User: The target is a DUF1934 domain-containing protein from Paenibacillus. Where does the minibinder sit on it?

Target: MNHKQHVWIEFDSTQDNEKVSQQMAGEWYIKGKAFYITYEEQTEAGTIRHLLRYEPSELKVMRKGALESEQIYRMHERRQGYYDNRIVKLELQAYTHQLAIRDQYDQVVLGLPSKLPFSLIWEYDLFVGEQATGRFKLRLLLKEATK

Starting binder: MSDADLKKMSMRELQMLLAAVLEEIEEVKRRMERDGDSDEDEEELRELEKFAVRVFRILYMRQQNL

Backbone model:
């Protein structure tokens, strides 16, 4: 039985020179060789359910609901994904420059983190066909949801 | 249309705009295949593709992009 832990998630994104910061509540659990993060986003078009699966050297990000998408991130690989907003479906590619877990002391974790808090960090170039869309750097800080 | 104007649009309006721009790109491509490439068509295609990327990037950034 996988023990799901309630977490606060601090999301930071730098997109070229534009920074976005958000906070949300979610769940974190370890299953097999991976951990998973789940949370929901409410939008004008409806709910988007997010599922992130991390194992050493690979992050998979899935979204379902008002937006459907999947993207795999692996260090120094250009990986295929898709983006479907129910009106337009696009094939995307992401080339990953960085993928790391850092513990509360800002030290790299080589496997899976065993406790909170920790940060998941990745940086990639995004492509639509052959067209470069931008460079994205993301950080999720997961913290224990007290009480 | 400026990035500021695009950022004021709703998610649905941006989605419809992107769909319309992508359809126009396909029409230009069909015209080029039918009639041969011209400098004017190539420049139009490049401008449309840049605009599509701008619209998509705003859509992508508006959602929690991971």
């Amino acid at each position: 039985m996988n023990h799901k832990q309630h977490v606060w998630i601090e999301f930071d994104s730098t997109q070229d020179n534009e920074k976005v910061s958000q906070q949300m509540a979610g769940e974190w659990y370890i299953k097999g060789k991976a951990f998973y993060i789940t949370y929901e986003e409410q939008t004008e078009a409806g709910t988007i359910r997010h599922l992130l699966r991390y194992e050493p050297s690979e992050l998979k990000v899935m979204r379902k609901g008002a937006l459907e998408s999947e993207q795999i991130y692996r260090m120094h690989e250009r990986r295929q994904g898709y983006y479907d907003n129910r009106i337009v479906k696009l094939e995307l590619q992401a080339y990953t420059h960085q993928l790391a877990i850092r513990d509360q002391y800002d030290q790299v974790v080589l496997g899976l983190p065993s406790k909170l808090p920790f940060s998941l960090i990745w940086e990639y170039d995004l492509f639509v066909g052959e067209q470069a869309t931008g460079r994205f750097k993301l950080r999720l800080l997961l913290k224990e949801a007290t009480k | 249309m400026s990035d500021a104007d695009l950022k004021k649009m709703s998610m649905r309006e941006l989605q419809m705009l992107l769909a319309a721009v992508l359809e126009e790109i396909e029409e230009v491509k069909r015209r080029m295949e039918r009639d041969g490439d011209s400098d004017e068509d190539e420049e139009e295609l490049r401008e449309l593709e840049k605009f599509a990327v701008r619209v998509f990037r705003i859509l992508y950034m508006r959602q929690q992009n991971l």

Advisor: It lies against the target's strands, which present aromatic and aliphatic residues such as F11, Y83, L92, W122 and F136. The binder's third helix and tail cover these, while its second helix meets the target loop carrying N85, I87 and V88. All structures and outcomes here are computed, with no experiment behind them.

User: What does L18Q/Y60E do to the binder?

Advisor: It scores below the starting design. In helix 2, Q18 still touches target V88 and adds a hydrogen bond to N85. In helix 3, E60 forms a salt bridge with target R63 but gives up the tyrosine's contacts with L126, F136 and Y124. Lost aromatic packing may be the cost, though the mutations aren't tested separately.

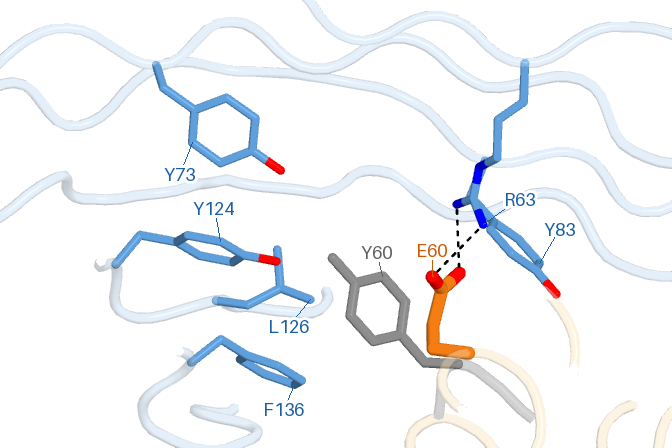
Y60E near target R63, Y83 and F136, with the old side chain gray, the new one orange and target residues blue. Dashes in these pictures mark polar contacts in a single prediction; the text follows the consensus of the predictions, so the two can differ.

User: And Q63A/N65D?

Advisor: This mutant also falls below the start. Binder Q63 hydrogen-bonds to target Y83 and rests against I48, and alanine is too short for either. In the tail, D65 reaches target V20, a greasy partner that probably suits a charge poorly.

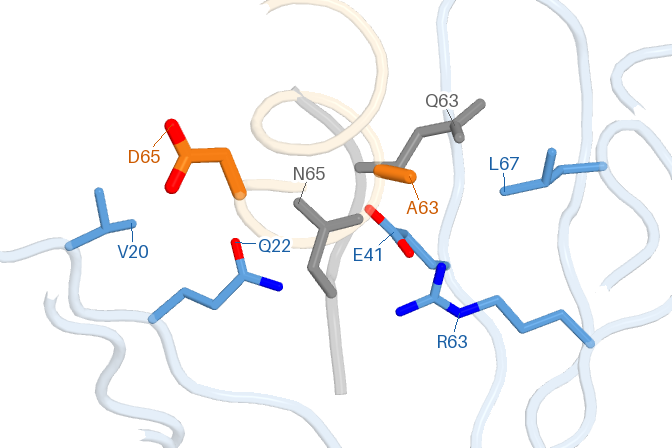
Q63A/N65D near target V20, E41 and R63, with the old binder laid onto the new pose.

User: What about V53A/N65A?

Advisor: It scores above the start and becomes the current lead. A53 largely withdraws from target Q131 and T133. Binder N65 only grazes the target, whereas A65 nestles against F136 and hydrogen-bonds to Y124 through its backbone. A small side chain may let the tail settle closer, though either mutation could contribute.

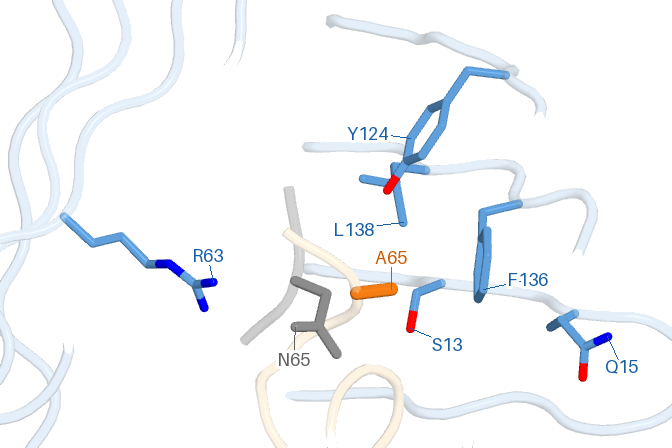
N65A beside target Y124, F136 and L138.

User: How does A53F/F56L fare on that background?

Advisor: Far below the current lead, with no reliable pose predicted. Binder F56 normally lies in a hydrophobic patch of target Y83, L90, L92, L126 and V128. Leucine might underfill it, or F53 might crowd the neighboring surface, but without a pose both are guesses.

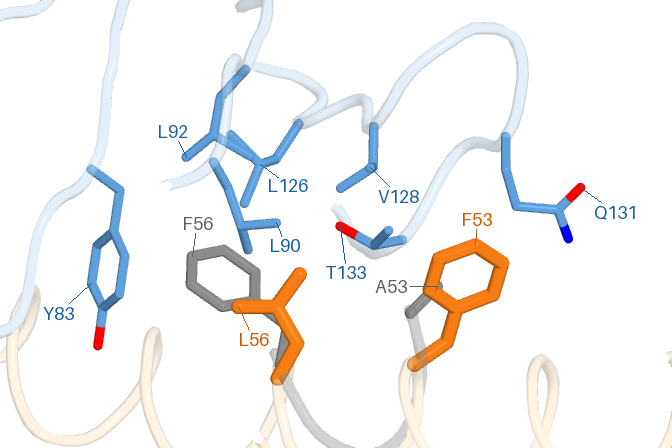
A53F/F56L with target Y83, L90, L92 and T133.

User: What happens with R57Q/M61F, both in helix 3?

Advisor: The score drops below the lead's. Q57 hydrogen-bonds to target D16 and the T133 backbone. F61 keeps the methionine's contacts with target Q15 and F136 and spreads over S13, T14 and E18 through V20. Meanwhile binder Q64 loses its hydrogen bonds to target Q22 and Y39, so the ring's wider reach may come at a price nearby.

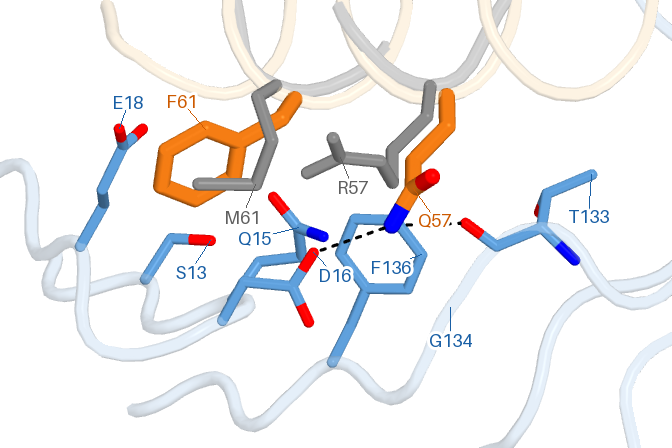
R57Q/M61F among target Q15, D16, T133 and F136.

User: And Q15T/Q64G?

Advisor: This pair scores above the current lead and replaces it. Binder T15 stays against target I87 and gains a hydrogen bond to N85. G64 gives up the glutamine's bonds to target Q22 and Y39, but its backbone bonds to S13, and binder M61 now reaches target T14, K19 and V20. Glycine's flexibility may help seat the helix end, although T15 could matter as much.

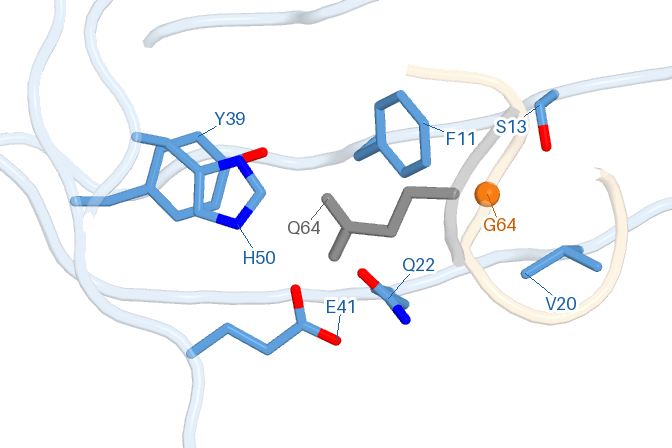
Q64G near target S13, Q22 and Y39.

User: What does E49K/M61Y give?

Advisor: A score below the new lead. K49 nearly loses touch with target Q131. Y61 hydrogen-bonds to the backbone of target S13 and E18, but sheds the methionine's packing on T14 and K19, and the bond from binder G64 to target S13 disappears. A rigid ring may fit these strands less comfortably than a flexible chain.

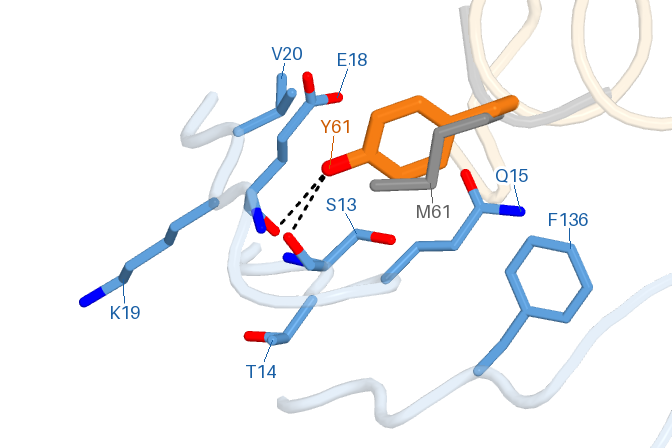
M61Y beside target S13, E18 and F136.

User: And E49Q/M61V at the same positions?

Advisor: That lands below the lead too. Q49 preserves the contact with target Q131, while V61 retains only target Q15 and F136, and binder G64 again loses its bond. Valine's short reach is a plausible cause, and its branching is also less suited to a helix.

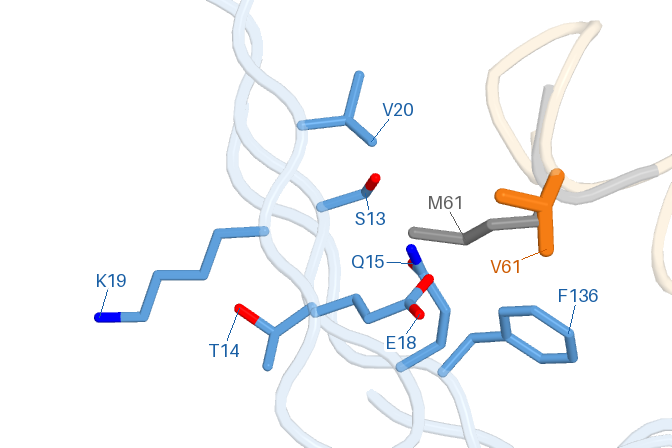
M61V near target Q15, V20 and F136.

User: How about L66M, at the tip of the tail?

Advisor: It scores about level with the lead, which stays. Methionine touches the same target pocket of F11, V61, W122 and L138, though leucine's backbone bond to target R63 goes. The pocket seems to accept either aliphatic side chain.

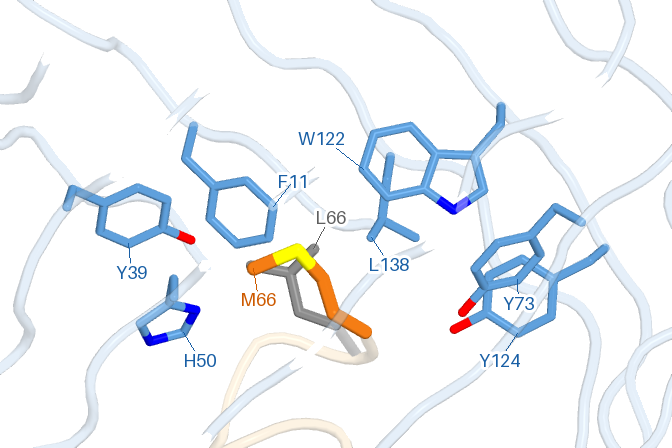
L66M by target F11, W122 and L138.

User: What about E49D/L66Y?

Advisor: This mutant comes in below the lead. The shorter D49 hardly reaches target Q131. Y66 keeps target F11 and W122 and picks up Y39, but leaves V61 and L138, suggesting that the larger, more polar ring sits differently in the pocket.

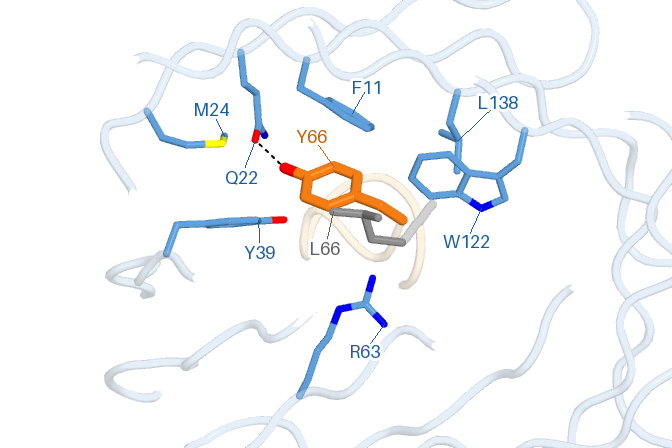
L66Y near target F11, Y39 and W122.

User: And F56R alone?

Advisor: It scores far below the lead, and the prediction finds no dependable pose. Arginine would bring a charge to where the phenyl ring meets target Y83, L90, L92 and V128. As a single mutation, it marks binder F56 as a likely hydrophobic anchor.

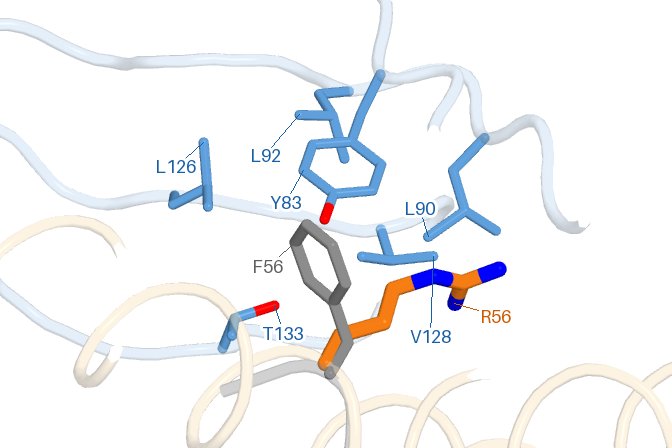
F56R laid onto the earlier design's pose, near target Y83, L90, L92 and V128.

User: What does A65W do?

Advisor: It puts the design below the lead. Tryptophan reaches target F11, S13 and L138, but alanine's backbone bond to Y124 and contact with F136 vanish. Binder M61 also slips off target T14, E18 and K19, so the bulk probably displaces the tail and helix end.

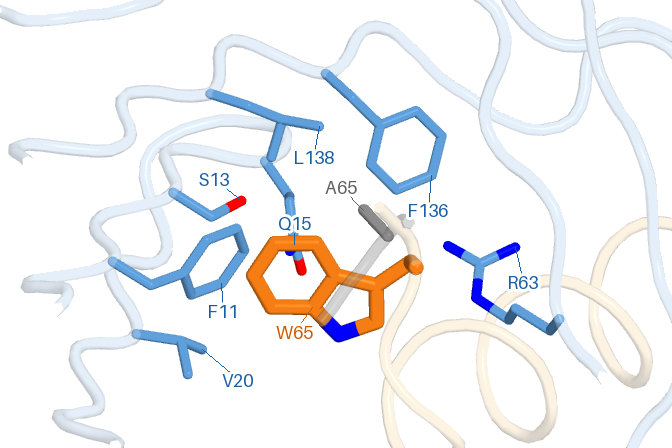
A65W among target F11, S13, F136 and L138.

User: And L59K, in helix 3?

Advisor: The score is essentially unchanged, so the lead stands. Lysine swaps leucine's packing against target Y83 for a hydrogen bond to it, while binder T15 loses its bond to target N85. This position appears to tolerate either chemistry.

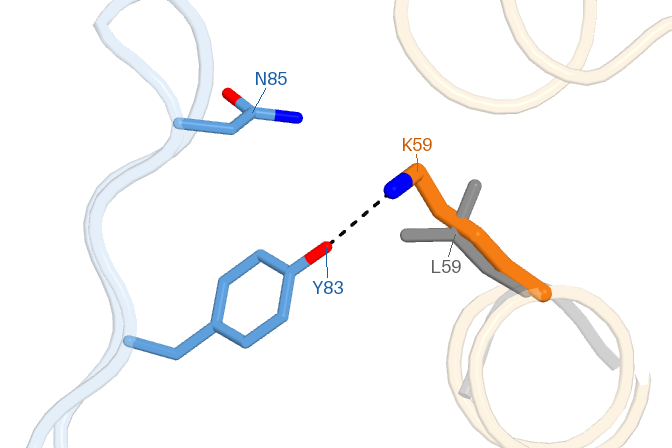
L59K beside target Y83 and N85.

User: How does R57T/A65W compare?

Advisor: It ranks below the lead. T57 barely reaches target Q15 and T133, which arginine's long chain lies against. W65 again trades target Y124 and F136 for F11, S13 and L138. Since A65W loses ground by itself, threonine's share is unclear.

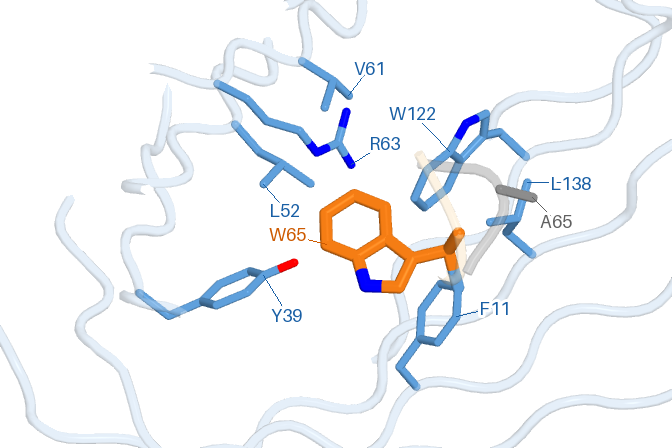
A65W near target F11, W122 and L138.

User: What about Y60W?

Advisor: Y60W scores above the current lead and takes its place. Tryptophan keeps the hydrogen bond to target Y124 and the packing on L126 and F136, and extends to Y83 and L92. Backbone bonds from binder G64 to target S13 and binder L66 to target R63 are lost, but the larger ring, which can still donate a hydrogen bond, likely fills this hydrophobic surface better.

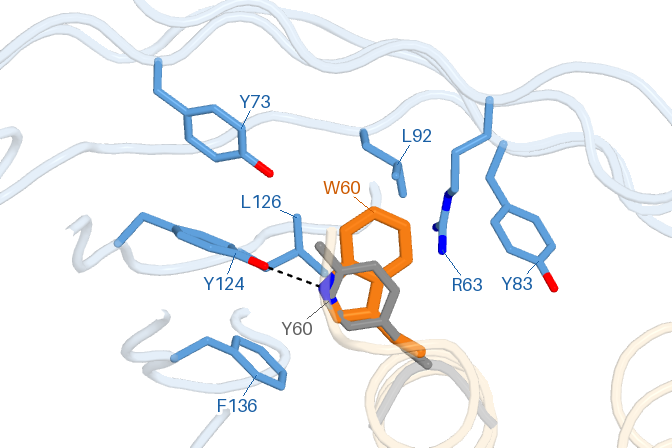
Y60W among target Y83, L92, Y124, L126 and F136.

User: And G64N/L66Y?

Advisor: The result is below the lead. N64 gains contact with target F11. Y66 hydrogen-bonds to target Y39 and touches L52, but leaves W122 and L138, while binder M61 loses target S13, T14 and K19. Added bulk at either position may shift the tail.

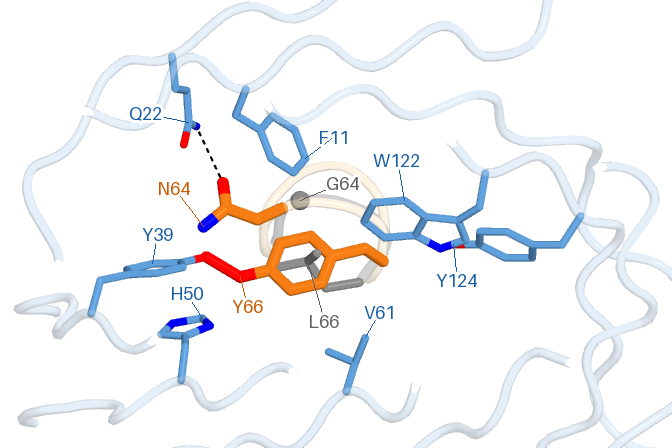
G64N/L66Y near target F11, Y39, V61 and W122.

User: Which design is best overall?

Advisor: The one carrying Q15T/V53A/Y60W/Q64G/N65A. It scores far above the start, with a confidently predicted interface.

Final binder: MSDADLKKMSMRELTMLLAAVLEEIEEVKRRMERDGDSDEDEEELRELEKFAARVFRILWMRQGAL

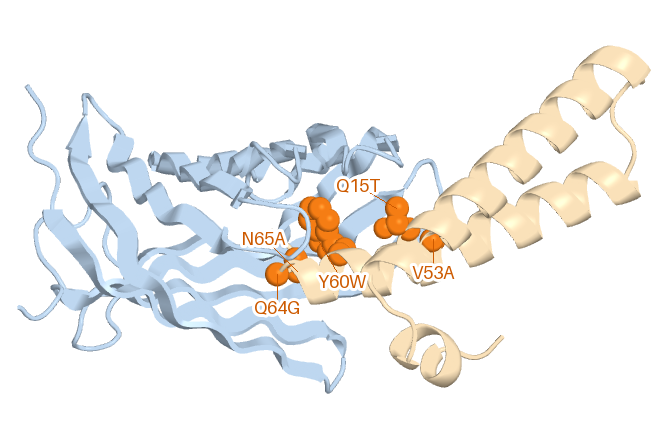
The final complex, with the target pale blue, the binder pale orange and side chains that differ from the start as orange spheres.

User: So what does this target want from a binder?

Advisor: The predictions favor an aromatic core on helix 3: F56 against target Y83, L90, L92 and V128, and W60 against target L126 and F136, hydrogen-bonded to Y124. Flexible binder M61 suits the strands around target Q15 and V20. The tail does best with small residues, G64 and A65, followed by leucine or methionine at 66 for the target's F11 and W122 pocket. On helix 2, binder T15, M16, L18 and L22 hold the target's N85 to L90 stretch, though the value of T15, like that of A53 and G64, rests on paired mutations.

Binder position 59 accepts leucine or lysine. The predictions argue against arginine at 56 and tryptophan at 65 and, less firmly because other mutations accompany them, against glutamate at 60, rings or valine at 61, alanine at 63 and tyrosine at 66.